Substitutions in an antibody Fv modelled against an LpdD-like protein

The target is an LpdD-like chaperone-like domain-containing protein from Lachnospiraceae.

Target sequence: MKTFACNGEWRGRRITASVLVLDQGIRVDLYGGDLPHIGAVSAVSCDKRLETILFPGHREAALSESWAASLNRQTGMPVAVTAGIHYDGVTRADIEEIVKVTEEMRKQVMEKISLL

Starting Fv, numbered sequentially along each chain: VH: EVQLLESGGGLVQPGGSLRLSCAASGFISSVDEMSWVRQAPGKGLEWVSSIDLLTGKPYYADSVKGRFTISRDNSKNTLYLQMNSLRAEDTAVYYCARLGPIDLGPTTEDPVWGQGTTVTVSS VL: QAVLTQPASLSASPGASASLTCTLRSGINVGDYEIYWYQQKPGSPPQYLLRYKSDSDKQQGSGVPSRFSGSKDASANAGILLISGLQSEDEADYYCMIYDDHGNVFGGGTKLTVL

This is the structural model for those sequences.
């Protein structure tokens, strides 16, 4: 059982991926910004089926699904990801920048997992 | 500034097929969700389908699942709605819309609607 | 059980105020949702008016007059569109919308008549 964190930053606020690697599974909590929370939960099982639960009023599913699918594809293991990133007052260009930060973080997480 | 222009509507018999197109002029972000919304004559707005541009994942209203397919051609900045097994109740004006991006916080930008294309399903 | 319920029609006099409601079904809470409002005139596509989640989390559409405003009535589980200083040009259909689990949900619309 291994745990580690990967951090990013946008507009002076931290974005964190907290990772737990189990013998037969990976869990990730992806959160940050002005109001870290849980907005979506996605899971990919050994049969590659992706399931997502959205919390009322939240729409972060693209982040949790993207991370779950990528880590499952890399490892062949079951993956569960929570996502909850919130910034006050963002444009589409701002959201693109934030997503790029999370994509760089995902690459770092995938690299760390490959070294285990 | 983004403008959306739908095309491909027309008259078709029940059981037929049509493909609607939505050409976007201006910037469409990979973080946007693109949607089709329809309005039957004298009726309200009904969401039909959306596609998450970041993941490519489609979503469908129950009334169209298995008959309609939403897709995107990134090289042409164009959204499509393939409509198969059409029924009289699919008769409507079909709007393409950019209703919002992935929710990472309150957006400061407006939703955008096209002008609509009319689909008539009639014998 | 419709997810969003709007009264089918509403009438008000020029210069008065109209309060258009958008009631969420039991099982979901208006406090959790951004409520989007659209205006539609005959023969035209919908036009975005505003969205409202809270007084600190709201947005007025570009060029939409300040006499249009959003709020919520938590006890009624409803979003509210307030139109003050009604003008004849405000006669239109008004739709509310929320994002739900796997898509968008529209209310049935309210036809506002200015007499």

All structures here are predicted, and every binding outcome is computed from their interfaces rather than measured.

The first mutant, heavy-chain T55Y, replaces a CDR-H2 threonine that rests against Ala62 in a target helix. Predicted binding is essentially unchanged, and the starting design remains the running best. The tyrosine keeps that contact and extends to target Ser66, so there appears to be room for a ring but little to gain from it.

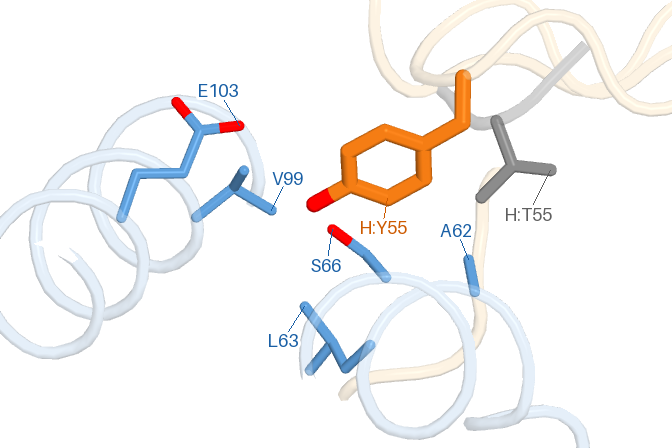
Heavy-chain T55Y near target Ala62 and Ser66, with the old side chain gray, the new one orange and target residues blue. Dashes in these pictures mark polar contacts in a single prediction; only those that persist from model to model count as bonds in the text.

Heavy-chain G100W changes a CDR-H3 glycine that only grazes target Arg92. Computed binding holds level, and the substitution is set aside. Tryptophan makes the same marginal contact, suggesting that its bulk lies mostly outside the interface.

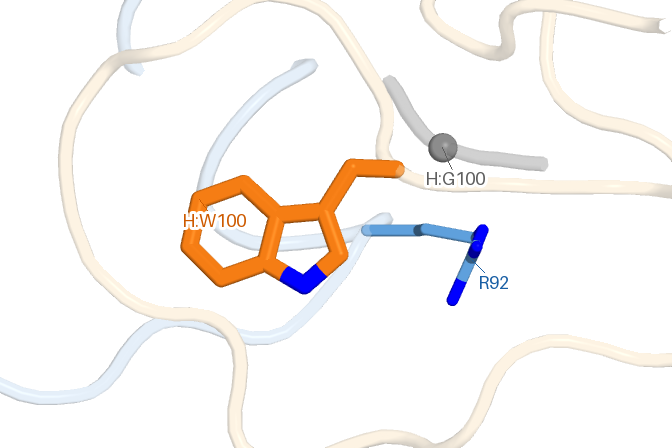
Heavy-chain G100W beside target Arg92.

Heavy-chain T107V alters a CDR-H3 threonine at the fringe of target Val90 and Arg92. This mutant is a better predicted binder and becomes the running best. Valine remains peripheral, though it now brushes target Ile95, and neighbouring heavy-chain Thr108 gains a hydrogen bond to the backbone of target Val90. Exchanging a hydroxyl for a methyl may help the loop settle beside these nonpolar residues.

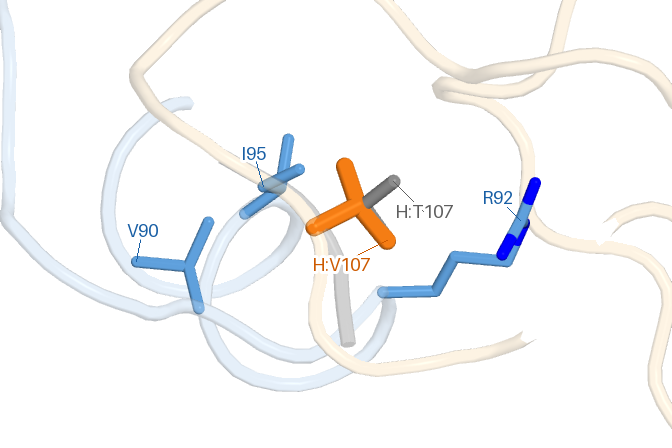
Heavy-chain T107V with target Val90, Arg92 and Ile95.

Heavy-chain G105Y places a ring where a CDR-H3 glycine lightly touches target His86, Tyr87 and Val90. Predicted binding is much weaker, so glycine stays. The tyrosine lies against target His86, but heavy-chain Leu104 loses its backbone hydrogen bond with target Tyr87, and heavy-chain Pro101 loses its packing on target Arg92 and Ile95. Glycine probably permits a loop shape that a large residue distorts.

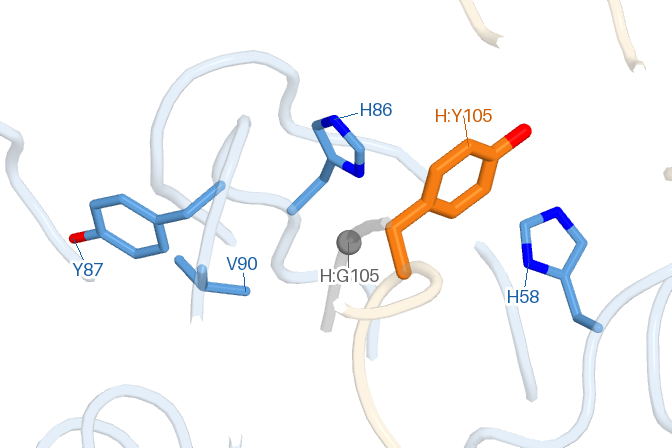
Heavy-chain G105Y among target His58, His86, Tyr87 and Val90.

In CDR-H1, heavy-chain E33H replaces a glutamate that forms a salt bridge with target Arg59. Computed binding goes up, and the substitution joins T107V in the running best. Histidine only skims the arginine, while heavy-chain Ser29 gains contact with target Arg92 and heavy-chain Val31 loses contact with target Val99. These contacts do not explain the gain. One possibility is that the salt bridge does not repay the cost of stripping water from the glutamate.

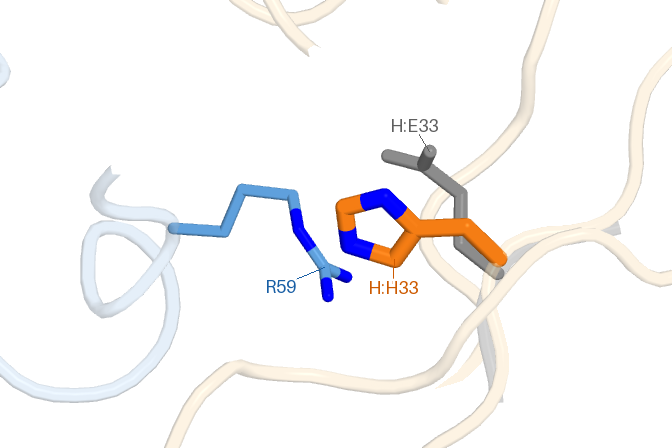
Heavy-chain E33H beside target Arg59.

Heavy-chain P101G changes a CDR-H3 proline that sits against target Arg92 and Ile95 and hydrogen-bonds through its backbone to target Arg59. The mutant underperforms the running best in silico and is dropped. Glycine retains only a faint contact with Arg59, and heavy-chain Thr108 loses its added hydrogen bond to target Val90. The proline likely supplies both nonpolar surface and loop rigidity.

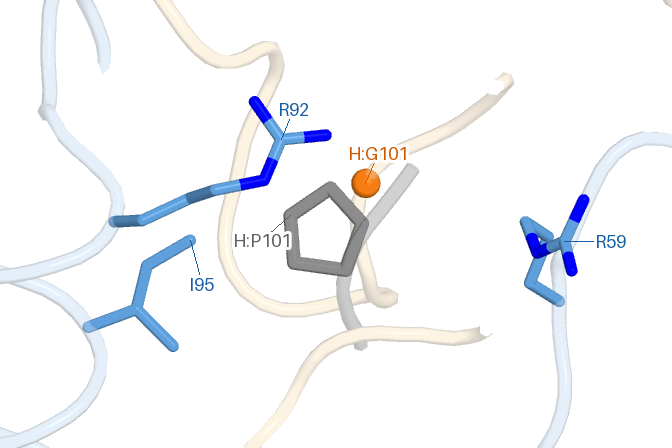
Heavy-chain P101G with target Arg59, Arg92 and Ile95.

Heavy-chain P106I replaces another CDR-H3 proline, which leans on target His86 and shares a backbone hydrogen bond with target Val90. It is a far poorer predicted binder and is not kept. Isoleucine preserves these contacts and adds a backbone bond with target Tyr87. However, heavy-chain Pro101 loses its hold on target Arg59 and Ile95, as does heavy-chain Leu54 on target Val99. Accommodating the bulky, branched side chain may shift the wider interface.

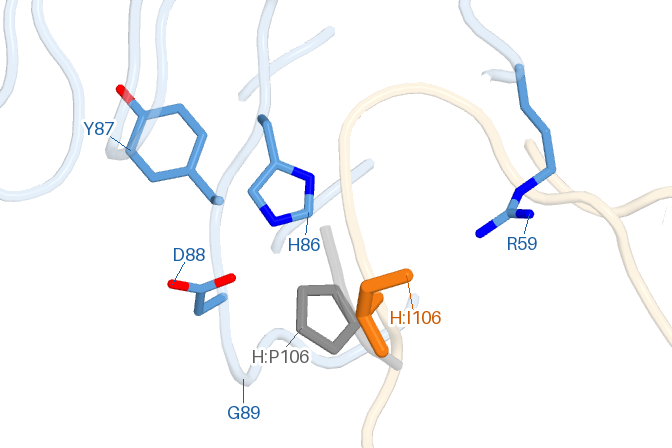
Heavy-chain P106I with target Arg59, His86, Tyr87 and Gly89.

Heavy-chain V107I enlarges the valine lying loosely beside target Val90, Arg92 and Ile95. Predicted binding is about the same, and valine is retained. Isoleucine meets target Thr91, and heavy-chain His33 settles against target Arg59. Either branched nonpolar residue seems adequate at this edge position.

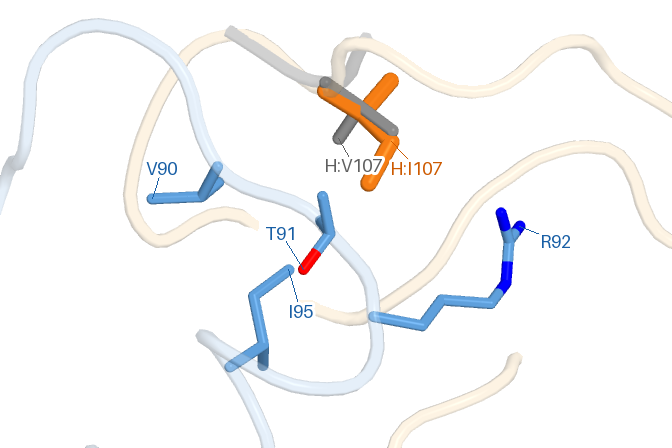
Heavy-chain V107I near target Val90, Thr91, Arg92 and Ile95.

Heavy-chain V31F alters a CDR-H1 valine seated on Ile95 and Glu96 of a target helix. Computed binding goes down sharply, leaving the running best in place. Phenylalanine keeps target Ile95 and trades Glu96 for Ala62, Leu63 and Val99. Meanwhile, heavy-chain Leu54 loses target Val99, and heavy-chain Pro101 loses its interactions with target Arg59 and Arg92. The ring probably makes its contacts by crowding the neighbouring loops.

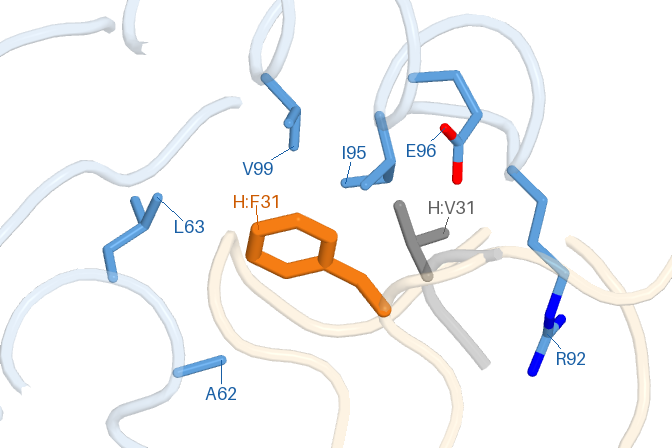
Heavy-chain V31F among target Ala62, Leu63, Ile95, Glu96 and Val99.

Heavy-chain V31T exchanges the same valine, in contact with target Ile95 and Glu96, for a polar residue of similar shape. Predicted binding is weaker, and valine again stays. Threonine holds these contacts and adds target Val99, so lost packing is an unlikely cause. Its hydroxyl may be poorly suited to the largely nonpolar surroundings.

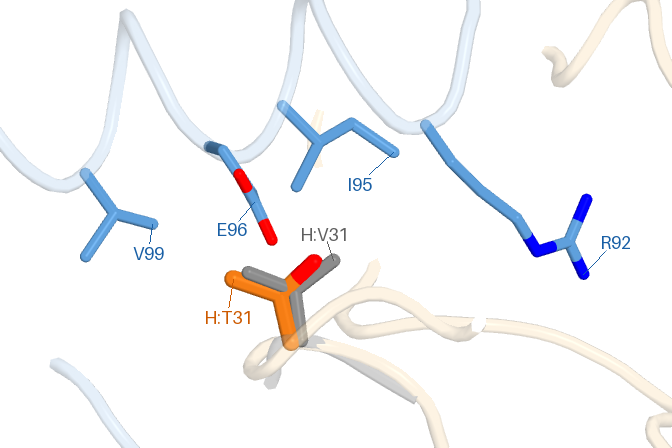
Heavy-chain V31T with target Arg92, Ile95, Glu96 and Val99.

Heavy-chain E109D shortens a CDR-H3 glutamate that lies along target Thr91 and Arg92, forming a salt bridge with the arginine and a hydrogen bond to its backbone. The result is a poorer predicted binder, which is discarded. Aspartate keeps the Arg92 interactions but no longer rests on Thr91, and heavy-chain Ser29 loses contact with target Arg92. Glutamate's reach appears to matter even when charge is conserved.

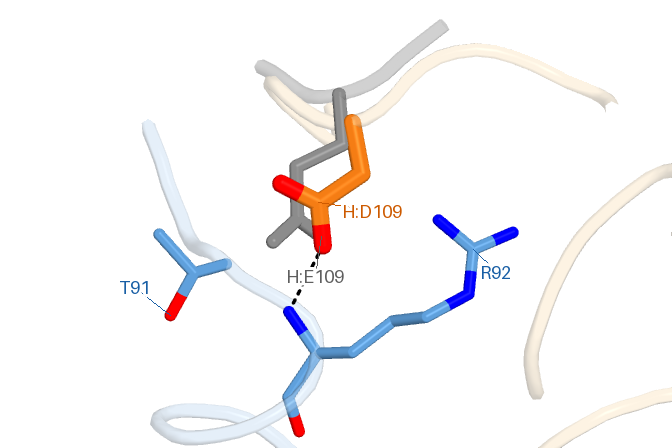
Heavy-chain E109D beside target Thr91 and Arg92.

Light-chain H102P replaces a CDR-L3 histidine that touches Leu54 in a target strand. The mutant performs on a par with the running best in silico and is not adopted. Proline has no persistent target contact, but light-chain Asp101 now meets target Leu54, which may compensate.

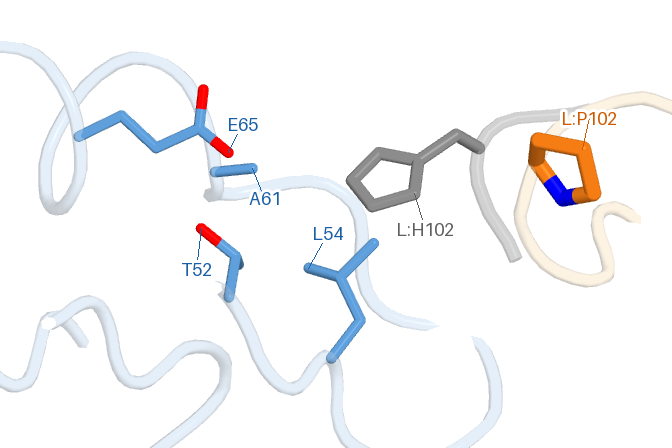
Light-chain H102P near target Thr52, Leu54, Ala61 and Glu65.

Light-chain Y33S changes a CDR-L1 tyrosine lying over Pro56 and Gly57 in a target loop. Computed binding goes down, so tyrosine is kept. Serine makes no lasting contact with the target and is probably too short to cover the surface that proline and glycine offer to an aromatic ring.

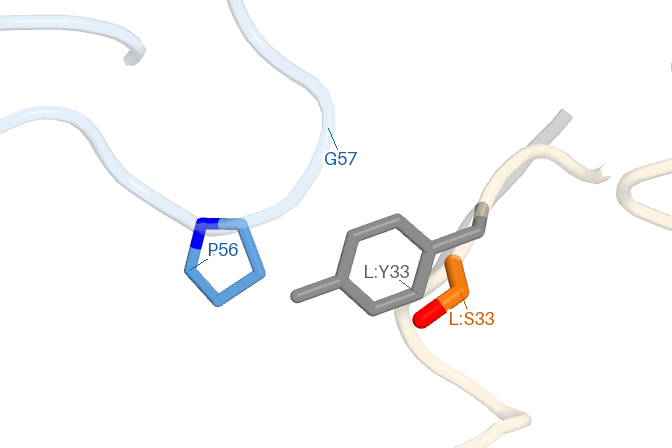
Light-chain Y33S beside target Pro56 and Gly57.

Heavy-chain L54Y replaces a CDR-H2 leucine in contact with target Ala62 and Val99. The mutant outperforms the running best in silico and takes its place. Tyrosine gives up Ala62 but keeps Val99, and it both touches and hydrogen-bonds to target Glu103. Heavy-chain Ile102 takes over target Ala62, while heavy-chain His33 and Asp103 gain hydrogen bonds to target Arg59, the latter to its backbone. A ring with a polar tip likely suits this boundary between nonpolar and charged helix surface.

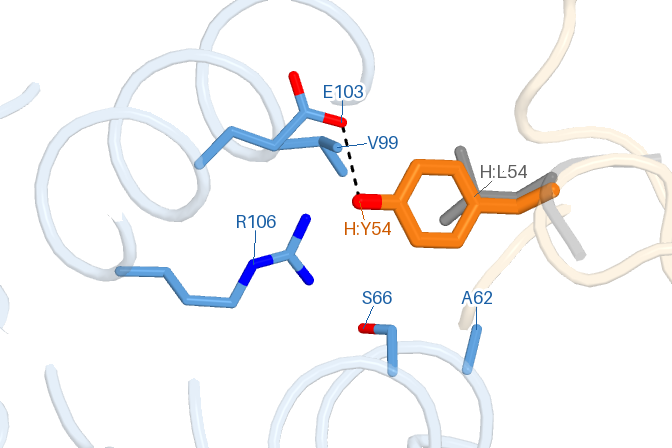
Heavy-chain L54Y with target Ala62, Val99, Glu103 and Arg106.

Heavy-chain P106S revisits the proline that contacts target His86 and pairs with the backbone of target Val90. Predicted binding shows no clear change, and proline remains. Serine loses the His86 packing but keeps the Val90 bond and adds hydrogen bonds to the target backbone at Tyr87 and Gly89. These may offset the losses, which include the bond from heavy-chain His33 to target Arg59. Isoleucine's earlier penalty therefore seems to reflect its bulk or branching more than the absence of proline.

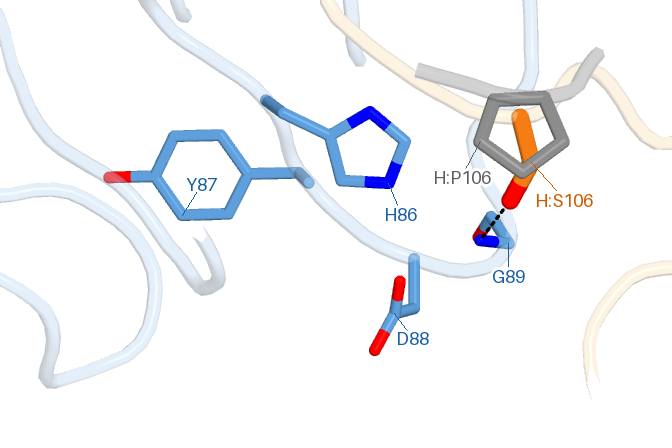
Heavy-chain P106S near target His86, Tyr87, Asp88 and Gly89.

The best design overall carries heavy-chain E33H, L54Y and T107V with an unchanged light chain. Its predicted binding is much stronger than that of the starting Fv, and its interface is modelled with confidence.

Final sequence: VH: EVQLLESGGGLVQPGGSLRLSCAASGFISSVDHMSWVRQAPGKGLEWVSSIDLYTGKPYYADSVKGRFTISRDNSKNTLYLQMNSLRAEDTAVYYCARLGPIDLGPVTEDPVWGQGTTVTVSS VL: QAVLTQPASLSASPGASASLTCTLRSGINVGDYEIYWYQQKPGSPPQYLLRYKSDSDKQQGSGVPSRFSGSKDASANAGILLISGLQSEDEADYYCMIYDDHGNVFGGGTKLTVL

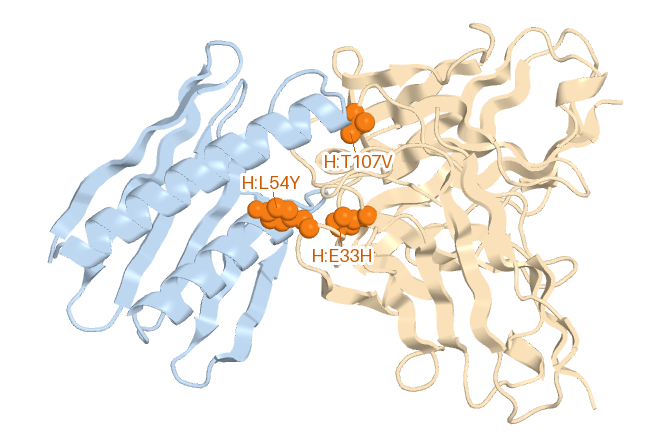
The final complex, with the target pale blue, the binder pale orange and side chains that differ from the start shown as orange spheres.

The predictions favor a CDR-H3 that pairs with the target backbone at Tyr87 and Val90 while covering the adjacent nonpolar surface. Heavy-chain Leu104, itself untested, lies on target Ile85, Ile95 and Ile98. Around it, the preferred heavy-chain residues are proline at 101, glycine at 105, a compact proline or serine at 106, and valine or isoleucine at 107. Target Arg92 is engaged by heavy-chain Asp32 and Glu109, with the longer acid preferred at 109.

Elsewhere, the models favor a small nonpolar side chain at heavy-chain 31 against target Ile95, histidine over glutamate at heavy-chain 33 near target Arg59, tyrosine at heavy-chain 54 across target Val99 and Glu103, and tyrosine at light-chain 33 over target Pro56 and Gly57. They disfavor bulk at heavy-chain 31, 105 and 106, a hydroxyl at heavy-chain 31, and trimming heavy-chain Pro101, heavy-chain Glu109 or light-chain Tyr33. Extra local contacts alone are a poor guide to predicted binding, especially when neighbouring residues lose theirs.